Side-chain changes in a nanobody against a Strongyloidea peptidase

The target is the peptidase C1A papain C-terminal domain-containing protein from Strongyloidea.

Target sequence: MLGGGRCVSNERPSKHLSAIDIISCCNDCGYGCSGGQALKAWNYAIREGVPTGGRYGTEGVCKPYYFHPCGRHANQTYYGECPLAHRTPQCFKACHPYYPVGYNEDKIFGKTAYQLPNDEKAIMREIMTNGPVAASMRLHADFAFYRRGVYINTGGRDRGGHAVKIIGWGTENGTPYWLIANSYNFDWGEKGYFRMIRGKNNCKIEEKVVAGTMNVEKYL

Starting nanobody, numbered sequentially along the chain: ELQLVESGGGLVQAGGSLTVSCAASGRTSGINDMGWSRQAPGKERELVAGITDGGSTFYADSVKGRFTISRDNAKNTLYLQMNSLKPEDTAMYYCAAVIEIRGKGVIEGLMTYWGQGTQVTVSG

Structure prediction before any mutation:
């Protein structure tokens, strides 16, 4: 799944689309915490293709993420404190040195890209049929203190847009929720995921949902 | 590295008042929002109050009107004034600080740092 700014690692396969290639080489992807910018990232994948990638240190891929995890996290190597900002790296249209496939040959192309209607049931059907979708949410100050449970915004200022991936949905004690992969570390939230109330357009999560398909399943 | 140290907890009678504080030290540059959460025995940790670097505040419904959060940015210190305390307010109170990680004008991540907590016990 493509998202603006930062891509989240898939739980199952070791190979994903290279987030660093999109971040550095997609000039029109912009400031990607809205559904429109996710659609631009999908259109880049359709137009130019994206090589394989993964988290920092992933082997057997063209362009793994350049930046190691930062800060102190349970069960992770400590690499130092997080910088306040990352500079966008330069676009290099090359794989790392020992990867045996050329940059252009390693590219995976998108097939379709589209924005979903602001409709809970349409989003659920898309996830069931084609898998996770990209979404944009308004990031309110209370979200930073989330630890577990079904998140409902109750206060705090709007801090801007935030790109996430909706991977599923469910109900807990009569409360419908989206299951959402965040782009933070594994020890944040519910093992890197959070749940948000579904059907209320909470934090505008249901307004700018973007989906797409890839050309070949062998890259899955 | 950023460190958060809470203080001011203790025993207080129902109806009384108490102020807890949290001093941030070490790598304090980039702290944006700060807040308090609490955890009573056998319960989940819950957000109590938060405050932005610009002074805007928000509170859990259970404490609105009784608790006041404030911060002194020059001292990197967070405060929680607790009035009209109830036995249900008995909990370990944890300070939190949020650092935003930004790139190209967007939030790329949030790091939330927590203190070790200070015990507040309301008798009676």
């Amino acid at each position: 799944m493509l998202g603006g700014g930062r891509c989240v690692s898939n739980e199952r396969p070791s190979k994903h689309l290279s987030a660093i290639d999109i971040i550095s080489c997609c000039n029109d992807c912009g400031y990607g915490c809205s559904g429109g910018q996710a659609l631009k990232a999908w259109n880049y994948a359709i137009r130019e293709g994206v090589p394989t990638g993964g988290r920092y240190g992933t082997e057997g891929v063209c362009k793994p993420y350049y930046f190691h995890p930062c800060g102190r996290h349970a069960n992770q190597t400590y690499y130092g404190e997080c910088p306040l900002a990352h500079r966008t790296p330069q676009c290099f249209k090359a794989c790392h040195p020992y990867y045996p496939v050329g940059y252009n040959e390693d590219k995976i192309f998108g097939k379709t890209a589209y924005q979903l209607p602001n409709d809970e049931k349409a989003i659920m059907r898309e996830i069931m049929t084609n898998g996770p979708v990209a979404a944009s949410m308004r990031l309110h100050a209370d979200f930073a203190f989330y630890r577990r449970g079904v998140y409902i915004n109750t206060g705090g200022r709007d801090r801007g847009g935030h790109a996430v991936k909706i991977i599923g949905w469910g109900t807990e004690n009569g409360t419908p929720y989206w299951l959402i992969a965040n782009s933070y570390n594994f020890d944040w939230g519910e093992k890197g995921y959070f749940r948000m109330i579904r059907g209320k357009n909470n934090c505008k999560i249901e307004e700018k949902v973007v989906a797409g398909t890839m050309n070949v399943e062998k890259y899955l | 590295e950023l460190q958060l140290v809470e203080s001011g907890g203790g025993l207080v009678q129902a109806g009384g008042s108490l102020t807890v504080s949290c001093a941030a030290s070490g790598r304090t540059s980039g702290i944006n929002d700060m807040g308090w959460s609490r955890q009573a025995p056998g319960k989940e940790r819950e957000l109590v109050a938060g405050i932005t670097d610009g002074g805007s505040t928000f509170y859990a419904d259970s404490v609105k009107g009784r608790f006041t959060i404030s911060r002194d940015n020059a001292k990197n210190t967070l405060y929680l004034q607790m009035n009209s305390l109830k036995p249900e307010d008995t909990a370990m109170y944890y300070c939190a600080a949020v650092i935003e990680i930004r790139g190209k004008g967007v939030i790329e991540g949030l790091m939330t740092y927590w203190g070790q907590g200070t015990q507040v016990t309301v008798s009676g």

All structures here are computed rather than measured, so every effect on binding is a prediction.

The first variant, D33E/G35K, is predicted to hurt binding severely. In the starting nanobody, Asp33 of CDR1 forms a salt bridge with target Arg159, and Gly35 grazes target Phe145. The variant cannot be placed reliably, so its contacts are unknown. Lysine may be too large for the space around the glycine, but the two changes cannot be judged separately. The start remains the current lead.

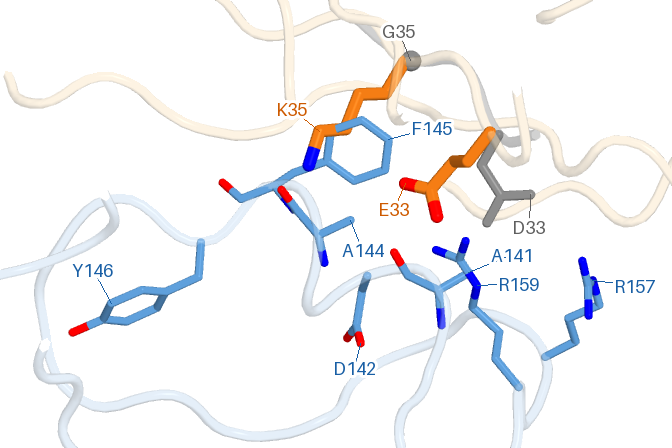
D33E/G35K laid onto the starting pose, with old side chains gray, new ones orange, and target residues, including Phe145, Arg157 and Arg159, blue. These views use one predicted model apiece and draw its polar contacts as dashes; the text follows the consensus of the predictions, so the two can differ.

By the model's reckoning, E108T gives a stronger binder than the current lead. Glu108 in CDR3 pairs with target Arg6, whereas threonine rests against target Tyr31. A short, neutral side chain beside an aromatic ring may be worth more here than a salt bridge, which carries a cost in desolvation. This variant becomes the current lead.

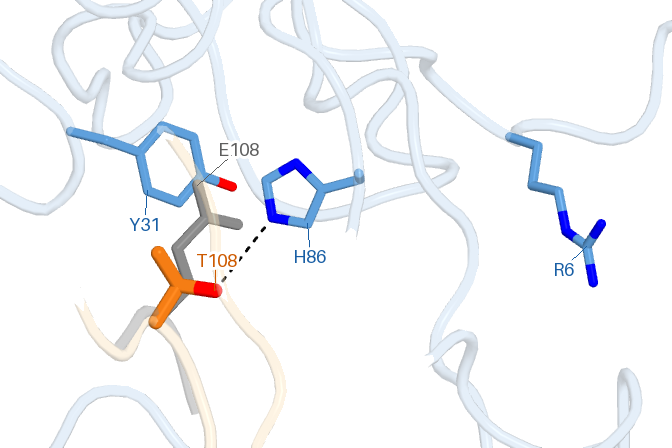
E108T with target Arg6, Tyr31 and His86.

T108I/Y113R seems to diminish predicted affinity sharply and is set aside. Binder residue 108 exchanges its contact with target Tyr31 for a backbone hydrogen bond to Arg6. At the end of CDR3, Arg113 replaces the tyrosine's hydrogen bond to target Glu81 with a salt bridge, while binder Met111 loses target His73. Either change could be responsible, and the new charge pair does not rescue the combination.

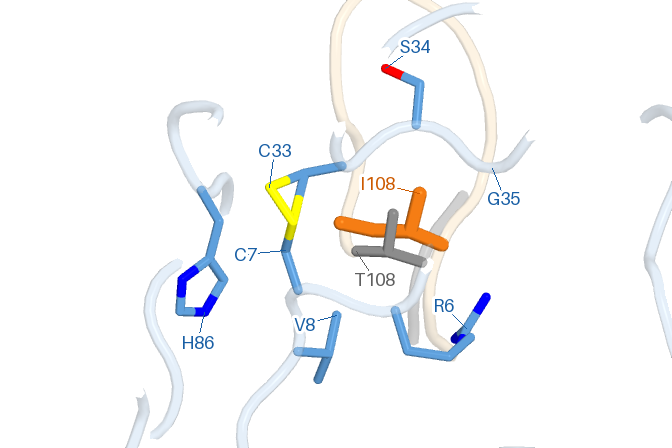
T108I with target Arg6, Val8, Cys33 and His86.

Against the target, D33E alone makes for a worse binder in the model. The binder's aspartate bridges target Arg157 and Arg159. The longer glutamate touches target Ala141 but keeps only the bridge to Arg159, and binder Trp114 loses target Phe145. Since the charge is the same, reach probably matters. Asp33 stays.

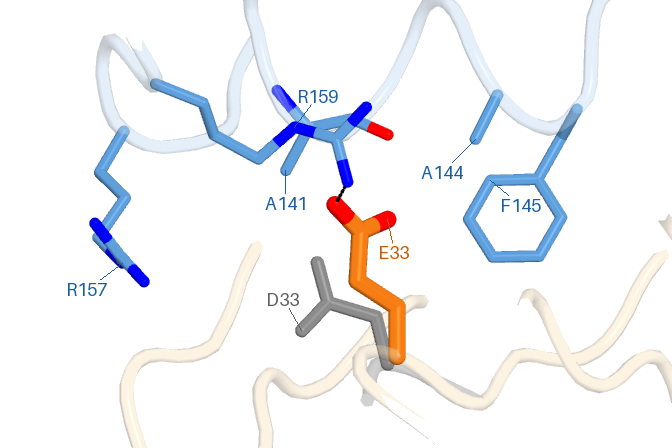
D33E with target Ala141, Phe145, Arg157 and Arg159.

If R27S/R102L is engineered into the current lead, the target is expected to find it a far looser partner. Before the changes, Arg27 in CDR1 lies against target Glu81, and Arg102 in CDR3 bonds backbone to backbone with target Leu84 and His86. No trustworthy arrangement emerges for the variant, so contacts cannot explain the loss. Both arginines are retained.

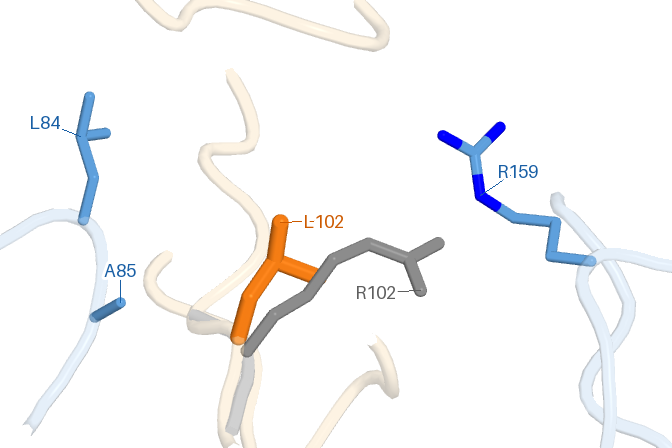
R102L with target Leu84, Ala85 and Arg159.

Evaluated on its own, R27Y hurts predicted binding and is dropped. The binder's arginine contact with target Glu81 gives way to a glancing touch of tyrosine on target Leu84. Removing a positive charge near an acid plausibly costs more than binder Lys104 gains from a new hydrogen bond to the backbone of target Ile23.

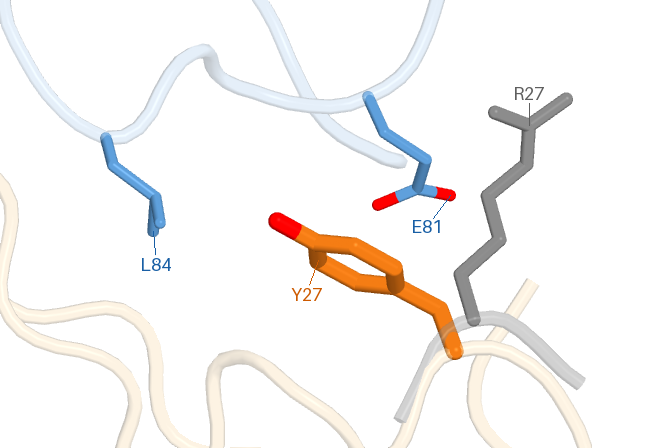
R27Y with target Glu81 and Leu84.

The G109D variant is, by the model's estimate, a stronger binder than the current lead. Gly109 in CDR3 only brushes target Tyr184, while aspartate supplies a side chain that settles against it. The added contact may explain the gain, as may a less flexible loop once glycine is gone. The change is carried forward.

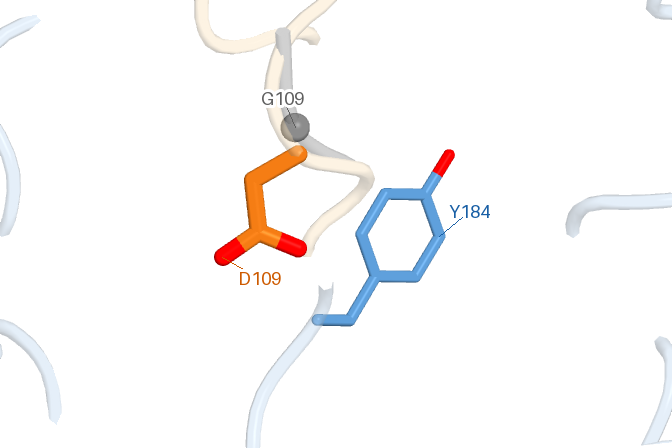
G109D with target Tyr184.

G30A/T108I appears to enhance computed affinity, and both changes join the current lead. In CDR1, Ala30 turns a marginal approach to target Leu84 into direct packing. In CDR3, Thr108 by now only skims target His86, Ser183 and Tyr184, whereas isoleucine fits against Tyr31 and His86. Binder Lys104 also gains a hydrogen bond to the backbone of target Gly30. Both changes add nonpolar surface, and neither can be credited alone. That Ile108 is acceptable here casts suspicion on Y113R in the earlier pairing, although the backgrounds differ.

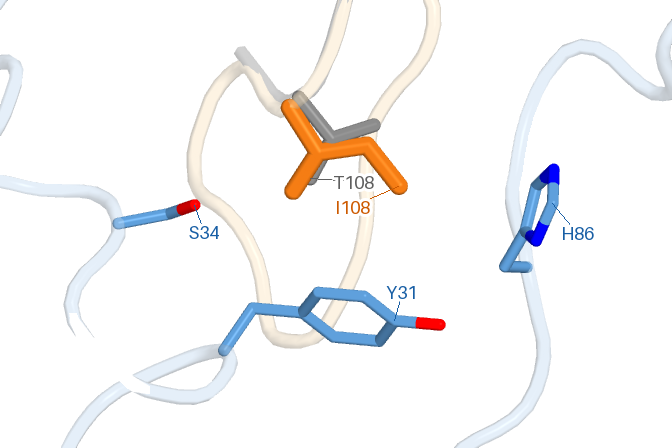
T108I with target Tyr31, Ser34 and His86.

K104Q makes for a worse predicted binder against this target. Lys104 in CDR3 donates hydrogen bonds to the backbone of target Ile23 and Gly30. Glutamine bonds instead to target Thr88 and the backbone of Tyr31, and binder Val106 loses target Ser34. The longer, charged lysine may suit this group of carbonyls better, and it is kept.

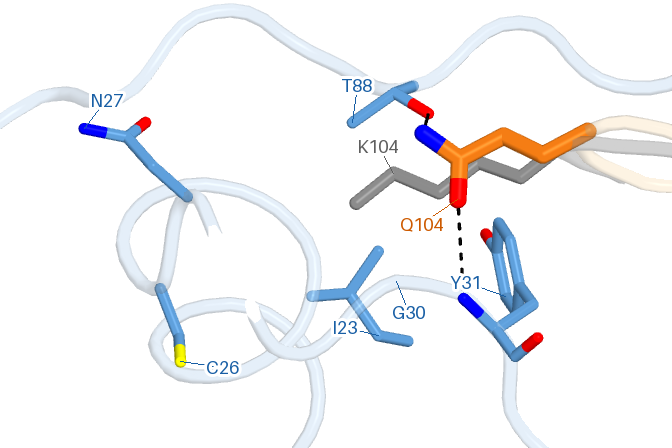
K104Q with target Ile23, Gly30, Tyr31 and Thr88.

With E100L built in, the target is predicted to find the nanobody a tighter partner. Glu100 in CDR3 both touches target Arg159 and forms a salt bridge with it, and leucine preserves only the packing. Arginine offers a hydrocarbon stem as well as a charge, and with binder Asp33 available to pair with that charge, a nonpolar neighbor may be cheaper to bury than another acid. This variant is the new current lead.

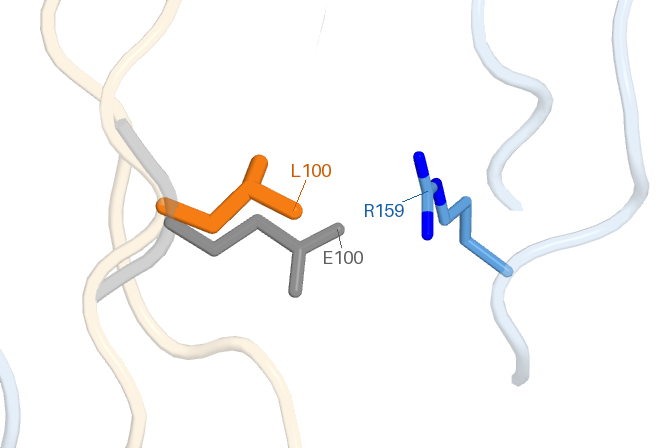
E100L with target Arg159.

The pair I101Y/M111R, both in CDR3, hurts binding in the model and is not kept. Tyr101 extends the isoleucine's contact with target Cys82 to Pro83 and Leu84. Arg111 bonds to the backbone of target Cys70 but gives up the methionine's fit against Gly71, His73 and Cys82. Among other shifts, binder Tyr113 loses its hydrogen bond to target Glu81. Lost methionine packing is a plausible cause, though neither change is isolated.

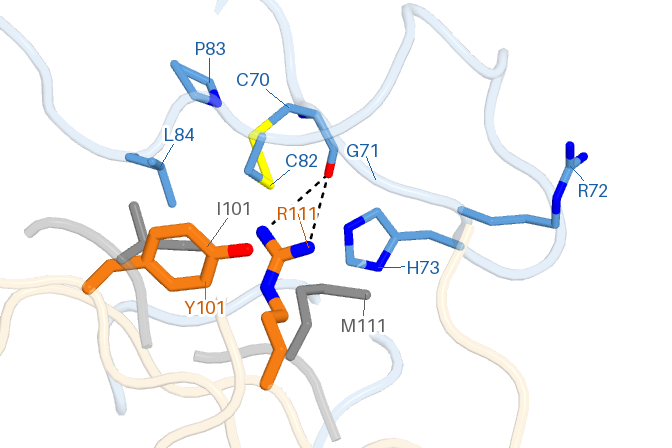
I101Y/M111R with target Cys70, His73, Cys82 and Leu84.

As the model reckons it, D109T is a weaker binder than the current lead. Threonine still meets target Tyr184, but contacts shift elsewhere in CDR3. Binder Ile107 gains backbone hydrogen bonds to target Gly161 and His162, while binder Arg102 loses those to Leu84 and His86. Aspartate may therefore matter for how the loop sits as well as for its local contact, and it stays.

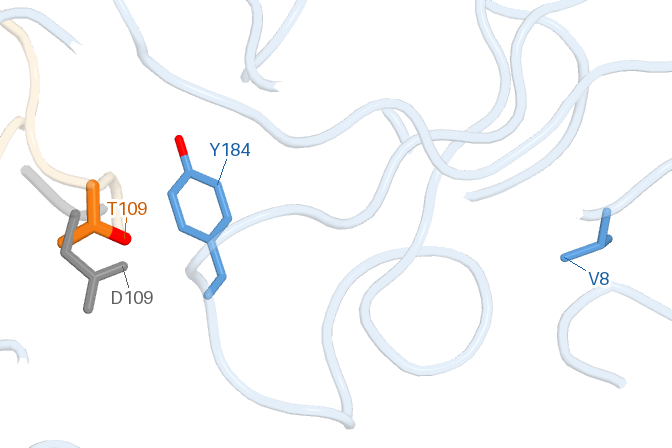
D109T with target Val8 and Tyr184.

L110Y seems to diminish modeled affinity greatly. Leu110 in CDR3 nestles against target Ala144 and Tyr184. Tyrosine keeps both contacts and also reaches target Phe143, hydrogen bonding to its backbone, so the contacts do not readily explain so large a loss. The ring may crowd the site, since binder Arg27 loses its packing against target Glu81 and binder Val106 leaves target Gly35. Leucine is retained.

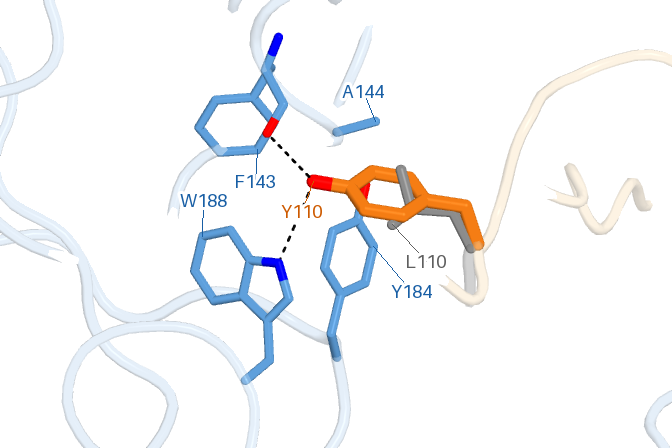
L110Y with target Phe143, Ala144, Tyr184 and Trp188.

Against the target, R27W is expected to make for a worse binder. In the current lead, Arg27 forms a salt bridge with target Glu81 and a hydrogen bond to the backbone of Cys82. Tryptophan lies against target Glu81 and Leu84 but makes neither polar interaction. As with tyrosine, aromatic surface appears a poor substitute for the arginine, which remains.

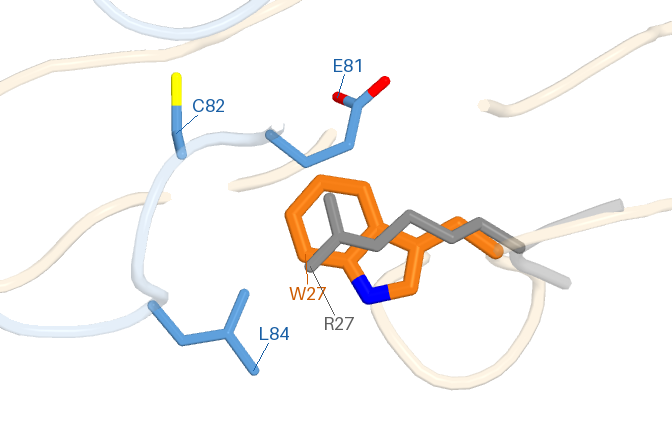
R27W with target Glu81, Cys82 and Leu84.

If A96F/D109I is introduced, the target is predicted to find the nanobody a much looser partner. At the base of CDR3, Phe96 keeps the alanine's contact with target Phe145 and reaches Arg147, while Ile109 still touches target Tyr184. Binder Asp33 and Thr52 gain contact with target Phe145, but framework Arg45 and Leu47 lose target Arg147 and Asp142, respectively. Bulk at position 96 may reseat the nanobody, though losing Asp109 could also contribute. Neither change is kept.

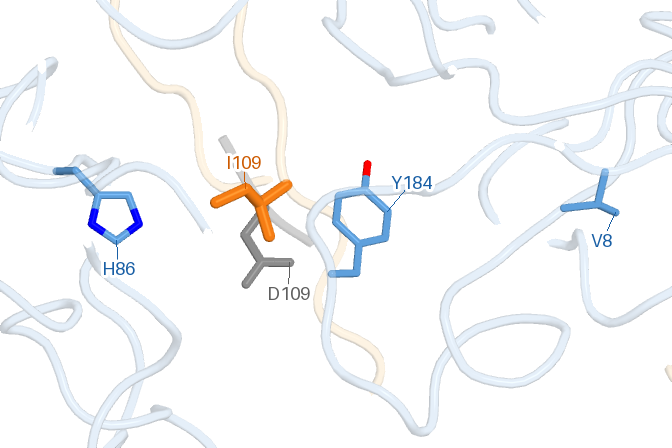
D109I with target Val8, His86 and Tyr184.

The best design overall carries G30A/E100L/E108I/G109D relative to the start. It is predicted to bind far better, and its interface is modeled with confidence.

Final sequence: ELQLVESGGGLVQAGGSLTVSCAASGRTSAINDMGWSRQAPGKERELVAGITDGGSTFYADSVKGRFTISRDNAKNTLYLQMNSLKPEDTAMYYCAAVILIRGKGVIIDLMTYWGQGTQVTVSG

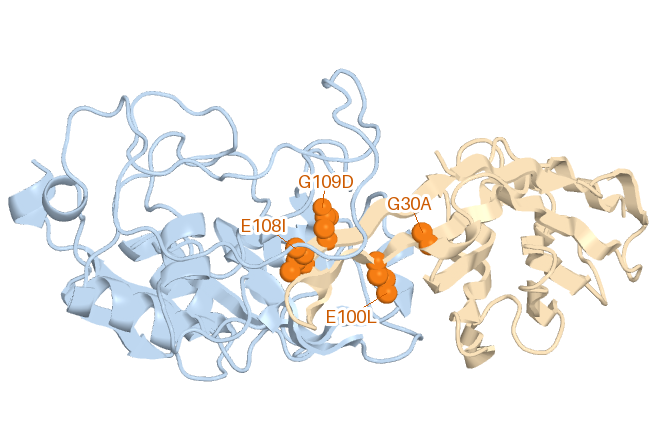
The final complex, with the target pale blue, the binder pale orange, and side chains that differ from the start as orange spheres.

For this target, the predictions favor a CDR3 rich in medium-sized nonpolar side chains: Leu100 against target Arg159, Ile108 against His86, Leu110 against Ala144 and Tyr184, and Met111 against Gly71, His73 and Cys82. In CDR1, a small Ala30 meets target Leu84. The evidence for Ala30, Ile108 and Met111 comes only from paired changes. Binder Leu47, Phe58, Ala96, Val98 and Trp114 gather around target Phe145, although their individual contributions are untested.

Among the binder's charged residues, the predictions favor Arg27 beside target Glu81, the short Asp33 beside target Arg159, Lys104 near target Tyr31, and Asp109 against target Tyr184. They disfavor glutamate at binder positions 33, 100 and 108, aromatic rings at 27, glutamine at 104, threonine at 109 and especially tyrosine at 110. With less certainty, they also count against large residues at 35 and 96 and arginine at 111 or 113. Throughout, a salt bridge or extra contact is no guarantee of better predicted binding, and each is best judged together with what the rest of the interface gains or loses.